User: The target is a bacterial DUF362 domain-containing protein: MKRRDFLKMAAGATAAVALGPVFTGSSVLFAEDGAALPPSVWVEGGEPDVMLKAALDAYGGMGRFVSQGDVVVVKPNIGWDRIPELAGNTNPDLVAGIVKACFEAGAKKVKVFDRTCANPLRCYASSLIEEKAADAGAEVTHISDDGFVEHPLPNGKVLKSWPLYREFLEANKVINVPIAKHHGMATVTLGLKNLMGIMGGTRGNLHENFAQKIIDITMHILPTLTIIDAYRTLMAHGPSGGNPDDVKLAKTLIMSPCTVTADVTALPLFGHTLDAIPYLKEAVARGLAKNDIAALQPKKIVLQ

The starting design is a 69-residue minibinder: MNPLDILFSVIFKFLQAYGLSERALNRFYEAFAAMYARVTDSGDYEAIIELLRFVEKLIDEHDEDVRRN

Computed backbone of the complex, before any changes:
Amino acid sequence: MKRRDFLKMAAGATAAVALGPVFTGSSVLFAEDGAALPPSVWVEGGEPDVMLKAALDAYGGMGRFVSQGDVVVVKPNIGWDRIPELAGNTNPDLVAGIVKACFEAGAKKVKVFDRTCANPLRCYASSLIEEKAADAGAEVTHISDDGFVEHPLPNGKVLKSWPLYREFLEANKVINVPIAKHHGMATVTLGLKNLMGIMGGTRGNLHENFAQKIIDITMHILPTLTIIDAYRTLMAHGPSGGNPDDVKLAKTLIMSPCTVTADVTALPLFGHTLDAIPYLKEAVARGLAKNDIAALQPKKIVLQ
Amino acid sequence: MNPLDILFSVIFKFLQAYGLSERALNRFYEAFAAMYARVTDSGDYEAIIELLRFVEKLIDEHDEDVRRN
């Protein structure tokens, strides 16, 4: 998602801030009043729709990321045959709220899909994401095997190409909506890992040297905006879960236009630091963080 | 490299060389991730035995598919 021009300033700064730069994750953005935009936003204590509104407002609204006439992909996690209370998949009310916010910002079309891990019909139904996103006006579809195209990875260290989903690549804007959850093999599933949901091919081929390979791919497909669902977080036995005792009602949402910054911001939910997450360390080492991770200061909003 | 990562590599490479389909290999990956979590979170080493039985099932399904084609 590209930022609309928010550089307008009150005191004769309209000409200086009427710049309309489109930023794809490289520099500090400025709000209309001249204040630097936060590197990330942490909202806690609300229901998903209220937290979403608060986080979006901190960035000046969804119109900063979505433009009139855009085809937007909203990419939740729909990986598992789990009801929302089990926190295997992105919260359906959050997904619906994001879809509505995209249309309010002028999106022409909002598409929702994910390459599930479990049976896709059951994942889409049990998560309530298909129903809620469609009710919000989204085009909810299943990923078909013939929708993948081999995509070059010119800056990859290990991988030089990978099959990626055509409709994701063709979107004007992408909103990445992971659920924050434990992962037995990757430690945590967050924004970068959630992009696996549009990767084709055999996932086992990514296991050896996972940190290098996942960054080889994701650095070529970074989303416009990442919104981490931490309303309910699966604290153990991920990625699939299934035991309600492993779920924490954290009532938290994290947002950033930089996926790496969003993911690092979310680590305290699990008591982790960057050093514990090899694929995030690799992302930082490759310069994918748009913000100073060592001095990261998220804007924190406590709603209750 | 921890022992579970070595175990993954050995089984995955075997199944891939055996000729399992992309779909079957992805089902293996998912099953391994579930076993990994049970072992590392809970010390539930019976999960390894269950995974190996699932691997046998995948091989049997593959062999049956080959016979039918």

Where do they meet?

Model: Binder helix 1 lies against target T202, G204, N205 and H207. Helix 2 runs from that stretch across target loops bearing W80, R115, C117, M185 and H237. All structures and outcomes here are computed, so the verdicts reflect predicted interfaces rather than measured affinities.

User: What does D5L do in the first round?

Model: Predicted affinity is lower. Binder D5, on helix 1, hydrogen-bonds to target H207. A leucine side chain cannot, and the variant has no reliable placement on the target. The parent sequence, meaning the best design so far, stays the same.

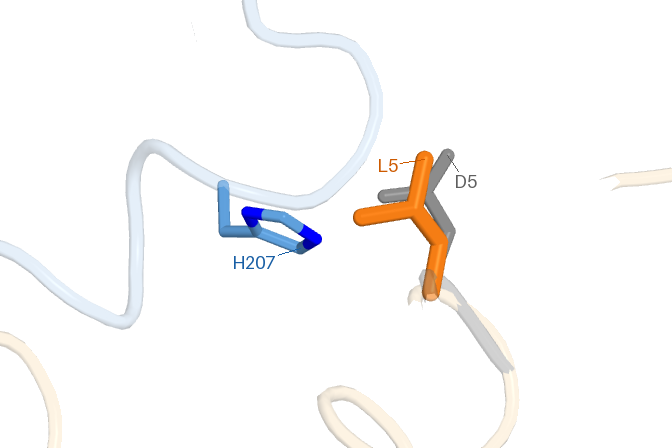
D5L beside target H207, with the old side chain gray, the new one orange and target residues blue. Dashes in these pictures mark polar contacts in a single prediction; some don't hold up in repeat predictions, and the text doesn't count them.

User: And D5P?

Model: The modelled interface deteriorates, again with an uncertain pose. Proline can disturb a helix, but both replacements remove the polar group facing target H207, which may be the shared cause. D5 stays.

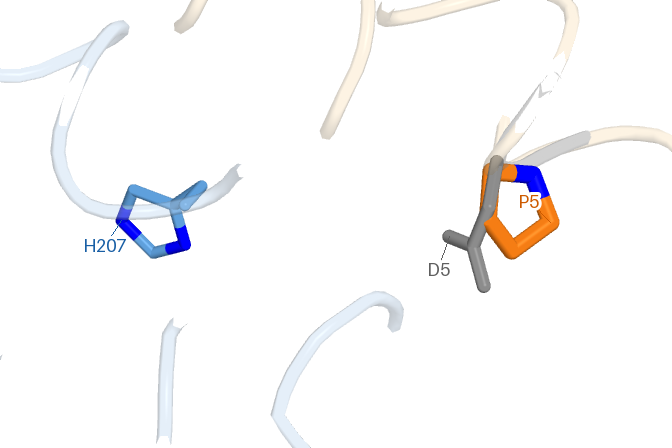
D5P beside target H207.

User: What about A33E, on helix 2?

Model: Predicted affinity is higher. Binder A33 rests against target M185 and P239. Glutamate keeps those contacts and reaches target H183, packing against it and forming a hydrogen bond, while binder Y29 gains contact with target H207. A longer side chain with a polar tip seems to suit this spot. A33E enters the parent sequence.

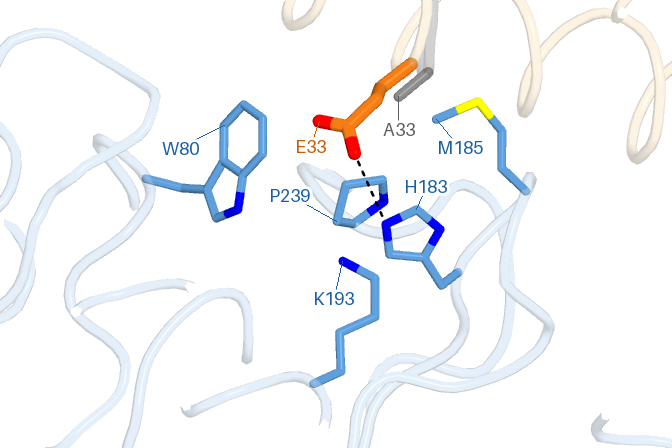
A33E among target W80, H183, M185, K193 and P239.

User: How does N26T fare?

Model: The modelled interface deteriorates sharply. Binder N26, on helix 2, hydrogen-bonds to the backbone of target R203, whereas the variant cannot be placed with confidence. Threonine is shorter and branches near the backbone, so its hydroxyl may fall short. N26 remains.

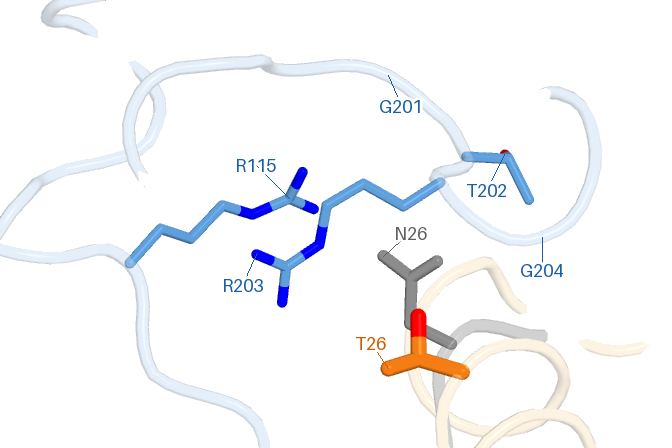
N26T near target R115 and G201 through G204.

User: What happens with L25I?

Model: Predicted affinity is far lower, so L25 stays. This helix 2 leucine sits against target T202, and no dependable pose emerges with isoleucine. Both are hydrophobic and equal in size, which suggests that the position of the branch matters.

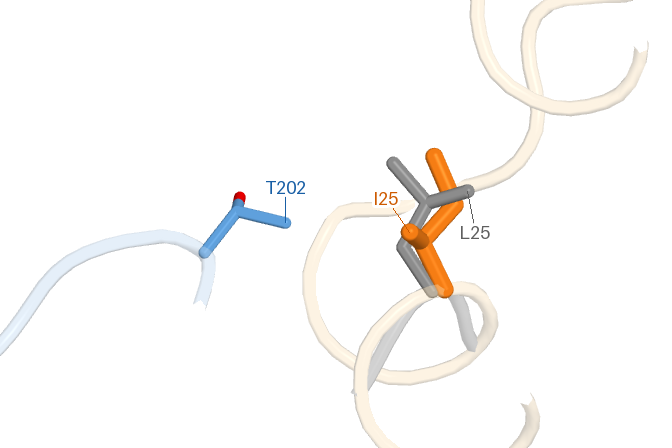
L25I overlaid on the parent pose beside target T202.

User: And E33K?

Model: The modelled interface deteriorates severely. Binder E33 bonds to target H183 and lies against M185 and P239, while the lysine variant's placement is uncertain. Reversing the charge may remove the hydrogen bond and repel nearby target K193. The parent sequence keeps E33.

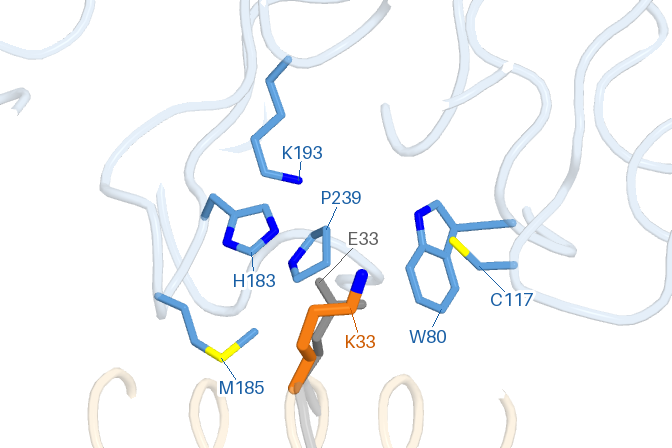
E33K overlaid on the parent pose near target H183, M185, K193 and P239.

User: What does E30I do?

Model: Predicted affinity is about the same. Binder E30, on helix 2, touches target C117. Isoleucine touches W80 as well, but binder Y29 loses its contact with target H207. The gain and loss may cancel, and the mutation is not kept.

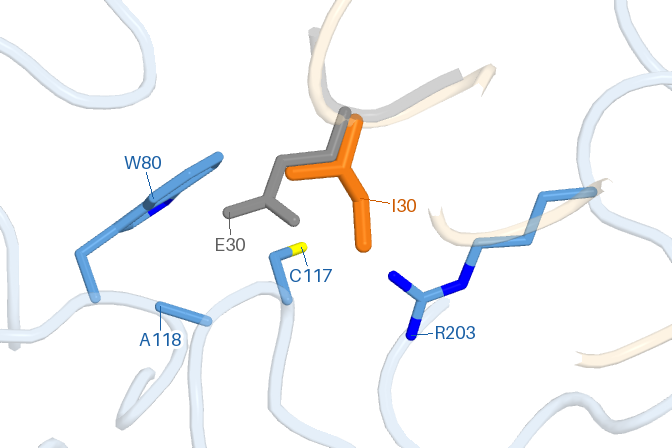
E30I among target W80, C117, A118 and R203.

User: What about N26Y?

Model: This round gives much lower predicted affinity and no trustworthy pose. The bulky ring may not fit where asparagine bonds to the backbone of target R203. Together with threonine, it suggests a need for asparagine's particular reach and amide group, and N26 stays.

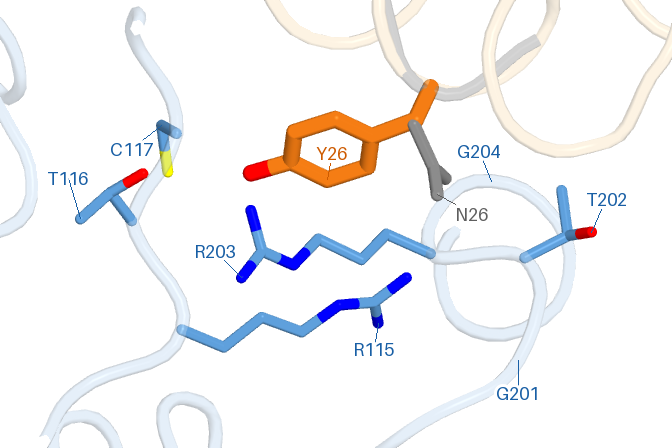
N26Y overlaid on the parent pose near target R115, C117 and G201 through G204.

User: How does A34V fare?

Model: The modelled interface improves. Binder A34, on helix 2, only grazes target S240, whereas valine settles against target W80. Covering part of that aromatic ring with a larger hydrophobic group plausibly explains the gain. A34V joins A33E in the parent sequence.

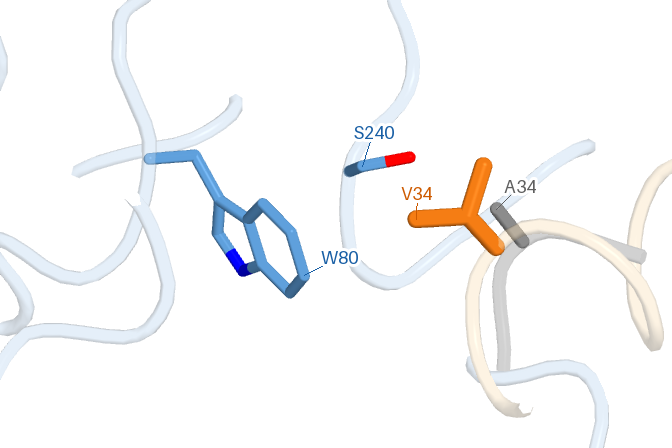
A34V with target W80 and S240.

User: And F32Y?

Model: Predicted affinity hardly moves. Binder F32, on helix 2, lies against target M185, and tyrosine also reaches H207. Elsewhere, binder E22 gains a salt bridge to target R115 but comes close to the like-charged target D145, possibly offsetting the benefit. F32 is retained.

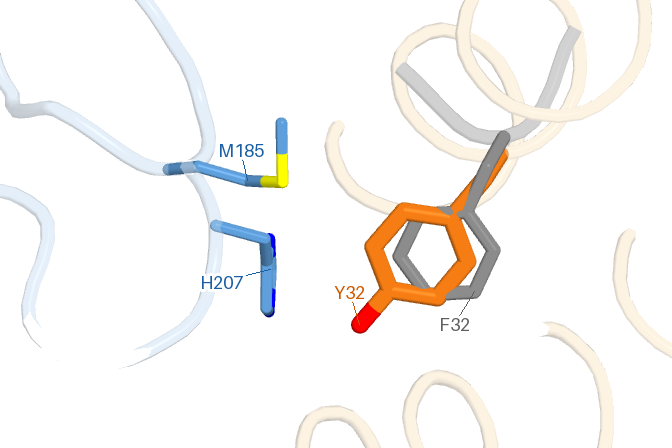
F32Y with target M185 and H207.

User: What happens with S42L?

Model: The modelled interface deteriorates greatly. Binder S42, on helix 2, hydrogen-bonds to target H237. Leucine merely leans on that histidine, and binder E33 loses contact with target P239. Nonpolar bulk appears to be a poor substitute for the small hydroxyl, so S42 stays.

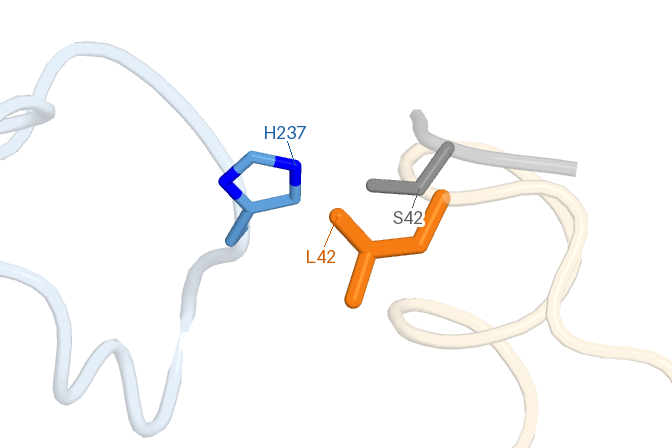
S42L beside target H237.

User: What about E30D?

Model: Predicted affinity is higher. In the current parent, binder E30 touches target C117 and forms a salt bridge with R203. Aspartate keeps both and adds a bridge to target R115. The shorter side chain probably holds the negative charge better between the arginines. E30D is carried forward.

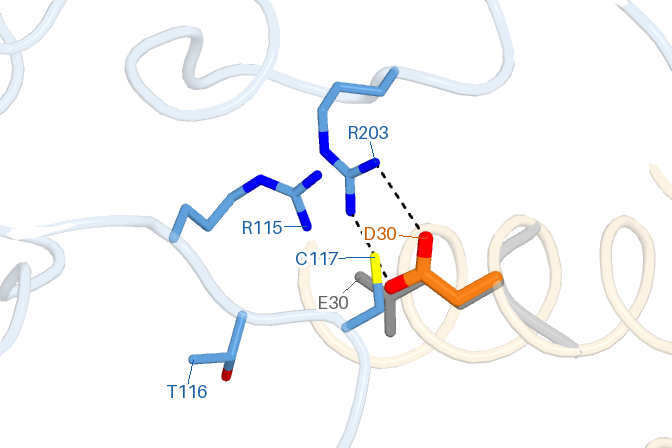
E30D near target R115, T116, C117 and R203, with the old binder overlaid on the new pose.

User: What does F32Y do in this parent sequence?

Model: The modelled interface is again about as good as before. Tyrosine keeps the contact with target M185 and adds H207, but that extra contact brings no clear benefit. F32 stays.

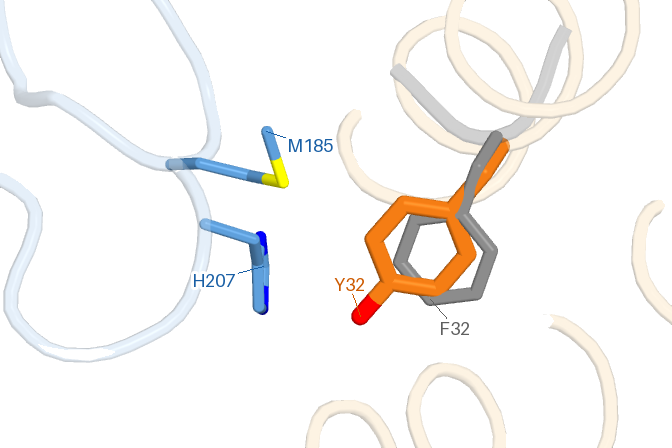
F32Y beside target M185 and H207.

User: And A37S?

Model: Predicted affinity is essentially unchanged. Binder A37, on helix 2, rests on target H237. Serine preserves that and hydrogen-bonds to the backbone of target H237 and G238. Those bonds may only repay the cost of stripping water from the hydroxyl. The parent sequence keeps A37.

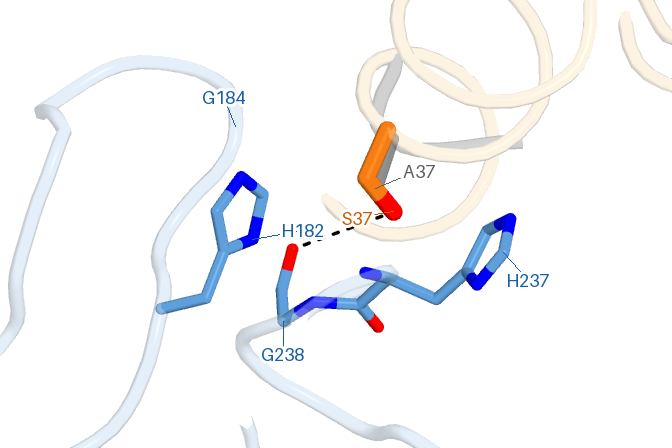
A37S among target H182, G184, H237 and G238.

User: How does Y18K fare?

Model: The modelled interface holds level. Neither tyrosine nor lysine at this helix 1 position touches the target consistently, which probably explains the indifference. The mutation is left out.

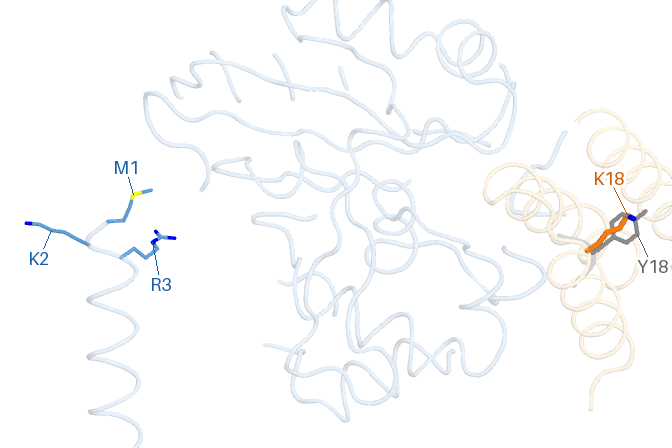
Y18K with target M1, K2 and R3.

User: Which design ranks best overall?

Model: The one carrying E30D+A33E+A34V: MNPLDILFSVIFKFLQAYGLSERALNRFYDAFEVMYARVTDSGDYEAIIELLRFVEKLIDEHDEDVRRN

Its predicted affinity is far higher than the starting design's, and its interface is modelled with confidence.

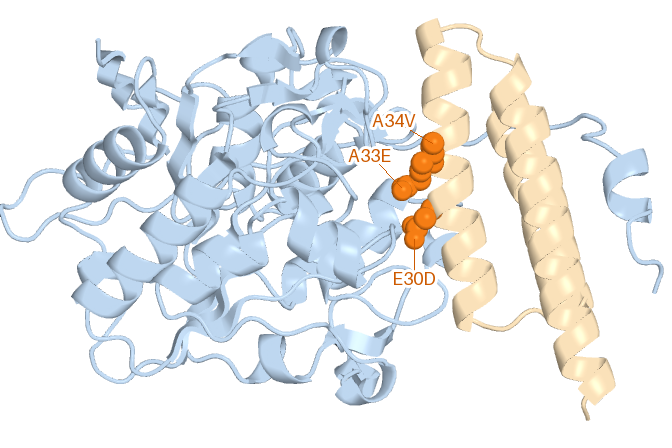
The final complex, with the target pale blue, the binder pale orange and the side chains of E30D+A33E+A34V as orange spheres.

User: What does this target want from a binder?

Model: The predictions favor well-placed acids and a modest hydrophobic group on helix 2. Binder D30 pairs with target R115 and R203, binder E33 bonds to target H183 and, in the final model, forms a salt bridge with K193, and binder V34 meets target W80.

They also favor keeping compact polar side chains at binder D5, N26 and S42, which hydrogen-bond to target H207, the R203 backbone and H237 respectively, and leucine at 25 against target T202. Binder F8, F12, Y29 and Y36 supply aromatic packing around target G204 and M185, though no round tests them.

The changes to avoid, by these predictions, are lysine at 33, threonine or tyrosine at 26, isoleucine at 25, and nonpolar replacements at 5 or 42. Added contacts alone, as with tyrosine at 32 or serine at 37, need not raise predicted affinity.